User: The target is bacterial dihydrofolate reductase: MSGVGTGKVVVNRAMSLDGFIAGPDHAMGWIAEHLTADVFPEVMAATGAMLVGRGTYEVAKRMSADDTGYDGGPQFVLTHEPPAEPDPTVTFLTCGIEEAVATARAAAGGKDLEVLGADVAAQCLRHGLVDEVLVYVLPVLLGDGVRFSPPGLGRVDLEPIGNTRSGAVTMLRFRVRKQARPAH

The starting nanobody, numbered sequentially along its chain, is: EVQLVESGGGVVQPGGSLRLSCAASGFTIRNYFVYWYRQAAGIERELIASIIDEDNIKYVKSVKGRFTISRDNSENTMYLQMNSLRAEDTGLYYCATLRISPDSDIFYEHWGQGTLVTVSS

The two are predicted to dock like this:
Amino acid sequence: MSGVGTGKVVVNRAMSLDGFIAGPDHAMGWIAEHLTADVFPEVMAATGAMLVGRGTYEVAKRMSADDTGYDGGPQFVLTHEPPAEPDPTVTFLTCGIEEAVATARAAAGGKDLEVLGADVAAQCLRHGLVDEVLVYVLPVLLGDGVRFSPPGLGRVDLEPIGNTRSGAVTMLRFRVRKQARPAH
Amino acid sequence: EVQLVESGGGVVQPGGSLRLSCAASGFTIRNYFVYWYRQAAGIERELIASIIDEDNIKYVKSVKGRFTISRDNSENTMYLQMNSLRAEDTGLYYCATLRISPDSDIFYEHWGQGTLVTVSS
């Protein structure tokens, strides 16, 4: 049992050096100034399904009437209140985060599940559902904004499993160590 | 169904000009960051120009003043106007787009297949 072929639950984000994934006004210039597209094709090739938050879904829908711009596998949208009009390009889930991750992971075809949206990612982290964290560290100190680590998470220990550099971007990959929390 | 298609490449003499086009289908480029990259033989692909928004247009030093990136949202097409071409501008030119959410989710990017520019001397 080598562990080869087991899909993982992955959170990845561009992040300032001081731990922010968005500025106070959500301006994106600080990311675009340093971003190189070369890094992303390798990560996205490993992805077989997406679990996204409602906000991320709605932004994507506004960008394309017929297509969200993602066609690499099943896309699941976690929301308490799905839209009245159906969208055949996604599957809406109204269950809790643990069931949502299990459903989406099963559909990933042995590839990784990518979790998108700050709230959904925070729920996954709080529930110990994340296997790997990948951060694209940009050479910027933002000083304020939305933190990568959600409030109240507590200490989560990470094992470094890789680092690479592409231009001004440092990519860091960690395995999340599962904590011995309450019994199953 | 999601596609970027470049056109306008070709052979040109030093000092000449070319205009590259990149037409998008299956999505609307208005809400994407748009880029031009180039790749010379045996060299890594190089970002040369970008539009993040109308107030944030960037060029690398080697093309600044000679190349102009633009887009026409009504035609769903981006462009690269290349003037004063030099032999070192020879290479395969790619357009690319990238979507990023306000909380730094990185969606899949889209890439064209490339169009060849040869500056012969």

Expert: Every structure and binding outcome here is a computed prediction, not a measurement.

User: What happens in the first trial, with leucine in place of the binder's Phe33 and glutamine in place of its Arg99?

Expert: Predicted affinity falls, so the starting design remains the parent, the best so far. Phe33 rests on target Met28 and Ala32, and Arg99 on target Met63. The variant has no reliable pose to show which replacement matters.

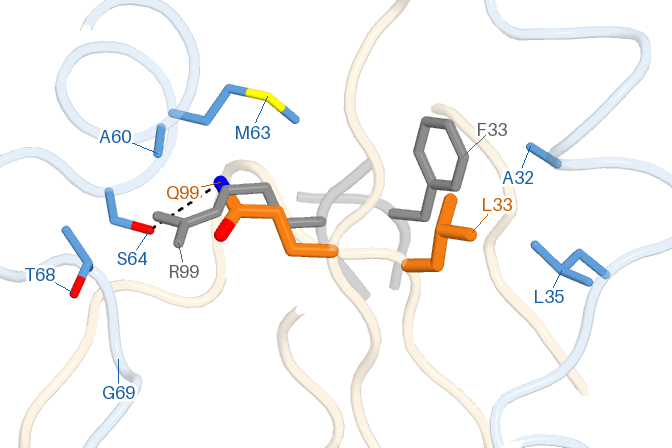
Leu33 and Gln99 near target Ala32 and Met63, with old side chains gray, new ones orange and target residues blue. These views use one predicted model apiece and draw its polar contacts as dashes; the description keeps to bonds found in a majority of the models.

User: And proline in place of Ile106, with glutamine in place of Glu109?

Expert: Predicted affinity holds steady, and the parent stays. Position 106 trades target Phe40 and Tyr136 for Met50 and Leu116. Gln109 adds a hydrogen bond to the target's Phe40 backbone and touches its Met44, so gains may offset losses.

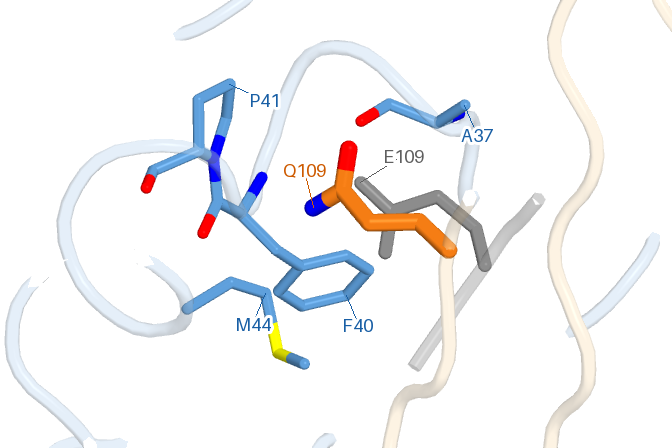
Gln109 near target Phe40 and Met44.

User: What about asparagine in place of Ile100 and glutamine in place of Tyr108?

Expert: This scores level with the parent and is not kept. Position 100 moves from target Met28 to Met63. Gln108 loses the ring's contact with target Met50, perhaps compensating through a hydrogen bond to the target's Gly69 backbone.

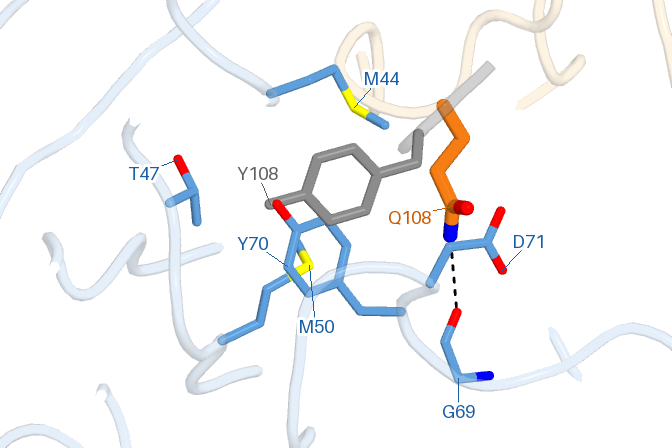
Gln108 near target Met50, Gly69 and Tyr70.

User: Glycine in place of Leu98 and alanine in place of Arg99?

Expert: The pair is expected to hurt. No dependable pose emerges, but trimming both side chains plausibly removes their packing against target Leu35 and Met63.

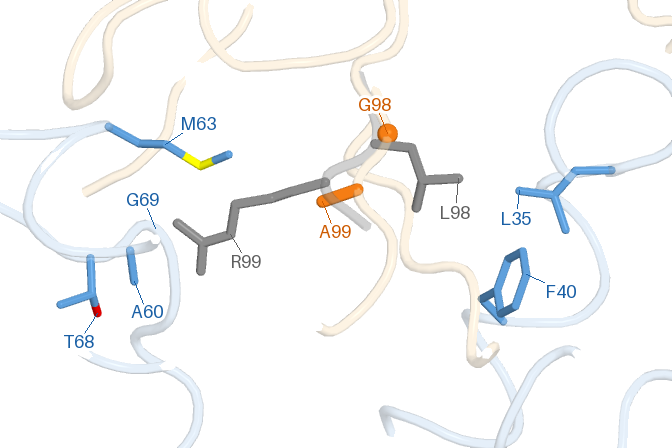
Gly98 and Ala99, overlaid on the parent's pose, near target Leu35 and Met63.

User: How do glycine in place of Asp103 and glutamate in place of Asp105 fare?

Expert: Predicted affinity barely moves, so the parent stands. Gly103 gives up a hydrogen bond to the target's Ala118 backbone. The longer Glu105 keeps the salt bridge to target Arg13 and adds a bond to target Thr56, possibly balancing that loss.

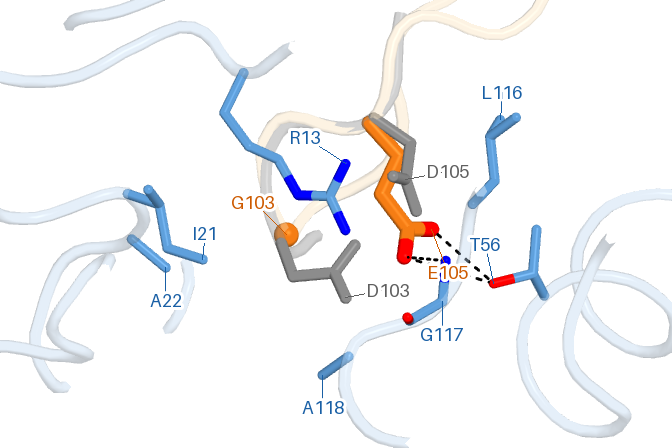
Gly103 and Glu105 near target Arg13, Thr56 and Ala118.

User: Tyrosine in place of Asn31 and phenylalanine in place of Leu98?

Expert: That scores below the parent. The original residues touch target Met63 and Leu35, respectively. The rings may be too bulky, though the variant's placement is too uncertain to tell.

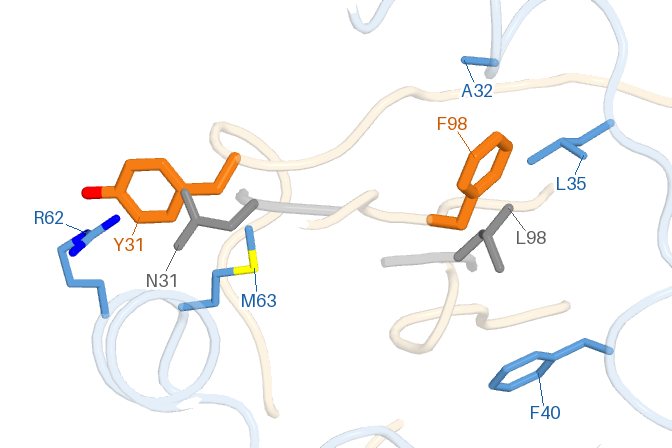
Tyr31 and Phe98 near target Leu35 and Met63.

User: What of serine in place of Asp103 and asparagine in place of Asp105?

Expert: Predicted affinity is about the same, and neither is kept. Ser103 hydrogen-bonds to target Thr56 instead of Ala118. Neutral Asn105 loses the salt bridge to target Arg13 but bonds to the target's Val115 backbone, suggesting the charge is dispensable.

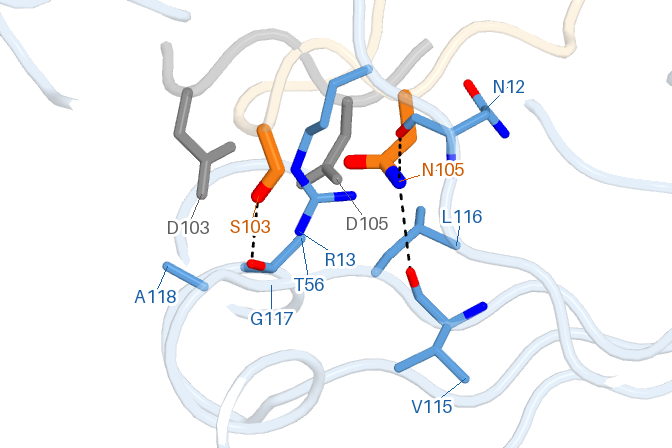
Ser103 and Asn105 near target Arg13, Thr56 and Val115.

User: Arginine in place of Gly26 and phenylalanine in place of His110?

Expert: Predicted affinity decreases. In the parent, Gly26 grazes target Asp67 and His110 lies against target Gly69. Without a trustworthy pose for the variant, the cause is unclear.

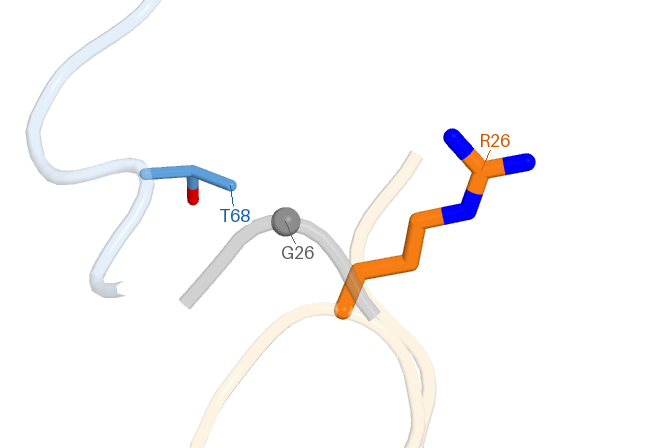
Arg26 near target Thr68.

User: And glycine in place of Asp103 with glutamine in place of Glu109?

Expert: It scores much like the parent, which stays. Gly103 again loses target Ala118, while Gln109 keeps target Phe40 and adds Met44, perhaps an even exchange.

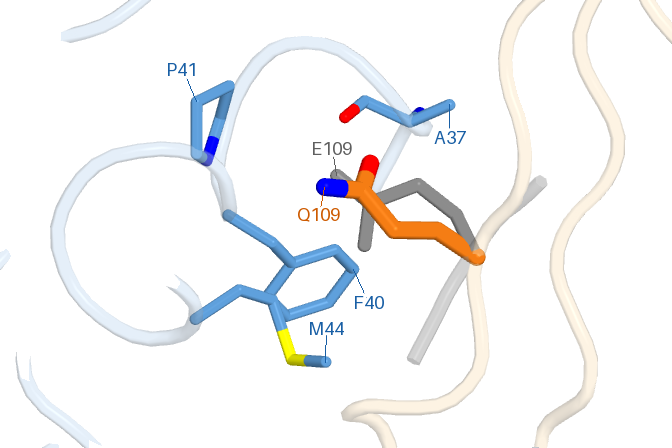
Gln109 near target Phe40, Pro41 and Met44.

User: What follows from glutamine in place of Asp105, valine in place of Tyr108 and leucine in place of His110?

Expert: Predicted affinity changes little, and none carries forward. In a shifted pose, Gln105 swaps the salt bridge for backbone bonds to target Ala14 and Ile21. Val108 moves to target Asp67 and Gly69, and Leu110 makes no lasting contact. New contacts with target Glu33 may compensate.

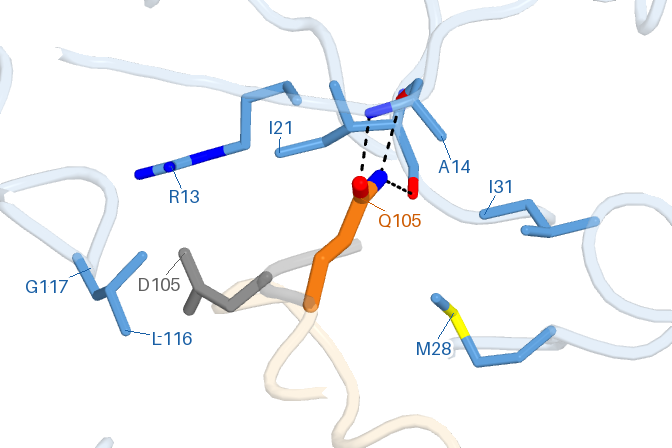
Gln105 near target Arg13, Ala14 and Ile21.

User: Aspartate in place of Gly26, arginine in place of Tyr32 and methionine in place of Phe107?

Expert: The prediction is roughly a tie, leaving the parent unchanged. Asp26 finds no stable partner, while Arg32 trades packing on target Met63 for a salt bridge to target Asp67. Met107 loses target Thr56 but preserves hydrophobic contact with target Leu116.

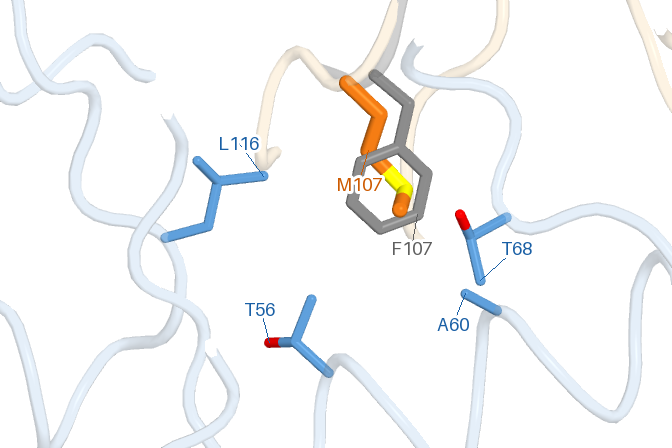
Met107 near target Thr56 and Leu116.

User: Isoleucine in place of Asn31 and leucine in place of Ser104?

Expert: Together they are expected to hurt. Asn31 touches target Met63, and Ser104 tucks against target Ala14 and Ile21, bonding to the latter's backbone. Leucine is larger and lacks a hydroxyl, a possible cause, though the variant cannot be placed reliably.

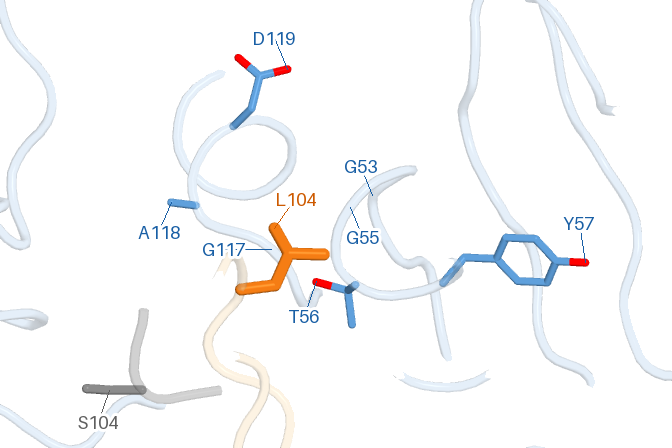
Leu104, overlaid on the parent's pose, near target Thr56 and Gly117.

User: How about proline in place of Ile106 and asparagine in place of Tyr108?

Expert: Predicted affinity rises, and this becomes the parent. The pose shifts, with Pro106 keeping target Phe40 and Tyr136 and adding Met44. Asn108 exchanges packing on target Met50 and Tyr70 for hydrogen bonds to the target's Gly69 and Asp71 backbone. Proline may stiffen the binder's CDR3 loop while the short amide suits that backbone, but neither replacement is isolated.

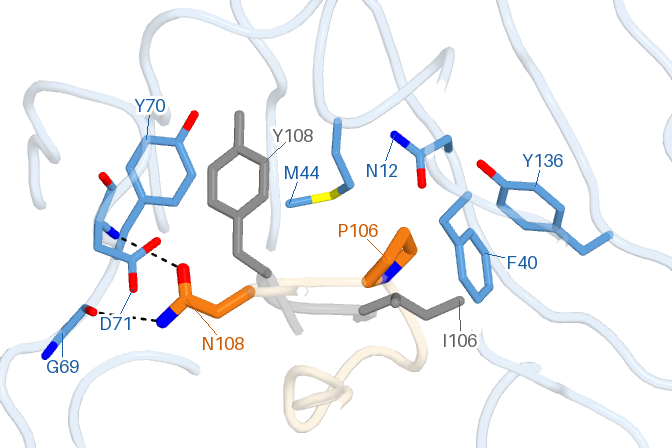
Pro106 and Asn108 near target Phe40, Met44, Gly69 and Asp71.

User: Histidine in place of Pro102, glutamate in place of Asp105 and glutamine in place of Glu109?

Expert: This scores above the parent, and all three carry forward. His102 keeps target Val59 and reaches His26. Glu105 retains the salt bridge to target Arg13, bonds to the target's Gly117 backbone and may ease repulsion from target Glu114. Gln109 adds a backbone bond to target Ala37 and packing on target Phe40 and Met44. Glu105 and Gln109 each appear in earlier ties, so His102 or the altered pose may matter.

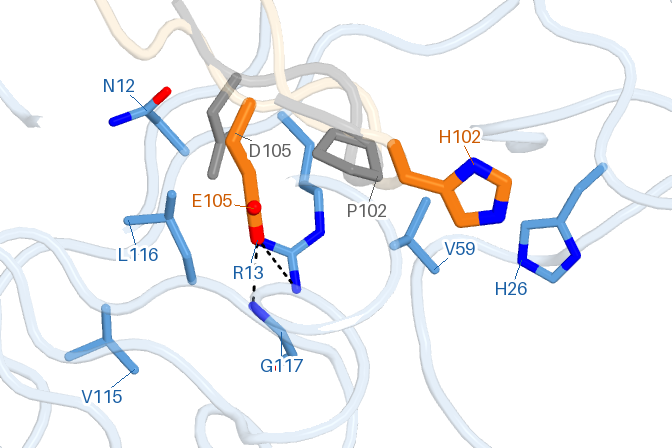
His102 and Glu105 near target Arg13, His26 and Val59.

User: Tryptophan in place of Phe33 and methionine in place of Ile100?

Expert: Predicted affinity increases, giving a new parent. The broader ring of Trp33 extends from target Ala32 to Met28 and Ile31. Flexible Met100 leaves target Ile31 for Met28 and Phe40. Together they probably fill this hydrophobic patch more completely.

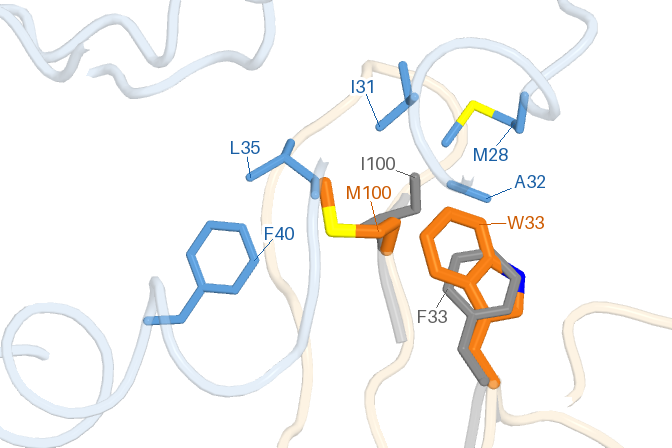
Trp33 and Met100 near target Met28, Ile31 and Phe40.

User: Glycine in place of Asp103 and isoleucine in place of Pro106?

Expert: Predicted affinity falls. Gly103 loses the hydrogen bond to target Thr56. Ile106 keeps target Met44, but it and the binder's Leu98 and Met100 all lose target Phe40. Since Gly103 is tolerated in earlier pairs, that lost packing may be the larger cost.

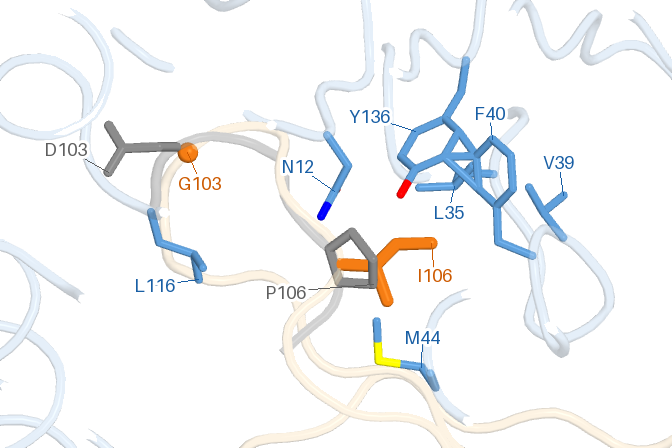
Gly103 and Ile106, with target Asn12, Phe40 and Met44.

User: Tryptophan in place of Arg99 and lysine in place of Phe107?

Expert: The variant scores far below the parent. Trp99 gains packing but loses arginine's bond to the target's Asp67 backbone. Lys107 adds hydrogen bonds, yet brings a charge among target Met50, Tyr70 and Leu116, where shedding water is probably costly. Either replacement could be responsible.

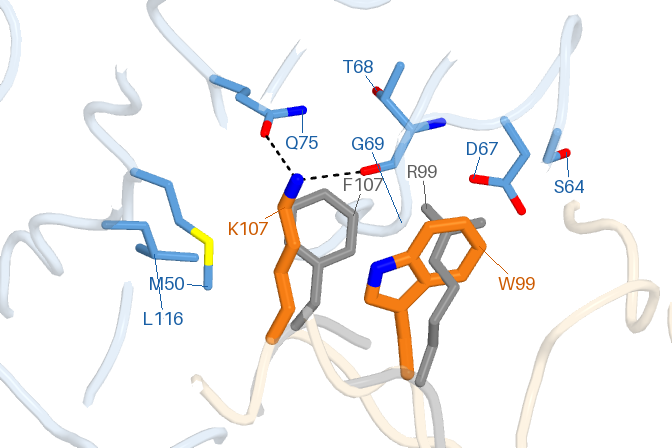
Trp99 and Lys107 near target Met50, Asp67 and Leu116.

User: Valine in place of Pro106 and tyrosine in place of Gln109?

Expert: Predicted affinity decreases sharply. Val106 loses target Met44, and Tyr109 bonds to the target's backbone at Phe40 and Pro41 instead of Ala37. The binder's Tyr37 also loses a bond to target Asp38. These contacts do not readily explain so large a drop.

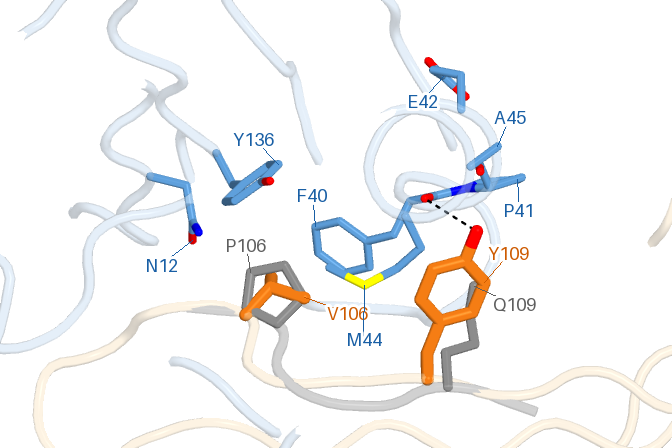
Val106 and Tyr109 near target Phe40, Pro41 and Met44.

User: Which design is best overall?

Expert: The one combining Trp33, Met100, His102, Glu105, Pro106, Asn108 and Gln109, whose predicted affinity is far above the start's: EVQLVESGGGVVQPGGSLRLSCAASGFTIRNYWVYWYRQAAGIERELIASIIDEDNIKYVKSVKGRFTISRDNSENTMYLQMNSLRAEDTGLYYCATLRMSHDSEPFNQHWGQGTLVTVSS

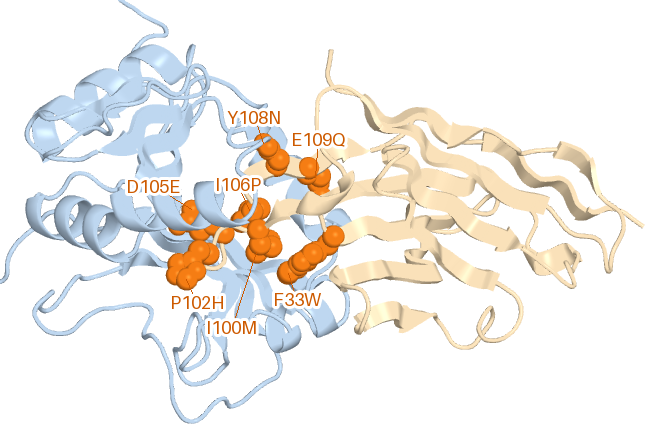
The final complex, target pale blue and binder pale orange, with changed side chains as orange spheres.

User: What does this target want from a binder?

Expert: The predictions favor an interface carried mainly by CDR3, though the gains all come from grouped replacements. Hydrophobic binder residues cover the nonpolar patches: Trp33 and Met100 on target Met28, Leu98 and Pro106 on target Phe40, and Phe107 on target Met50 and Leu116.

Around these, they favor polar side chains. The binder's Arg99, small Ser104, and amides Asn108 and Gln109 bond to target backbone. Its His102 meets target His26, Asp103 meets target Thr56, and Glu105 pairs with target Arg13, although neutral residues at 103 and 105 are tolerated in the starting design.

They disfavor combinations that strip binder positions 98 and 99, enlarge 31 along with 98 or 104, put a charge at 107, or give up Pro106, especially alongside tyrosine at 109. Every variant lacking Arg99 also scores below its parent.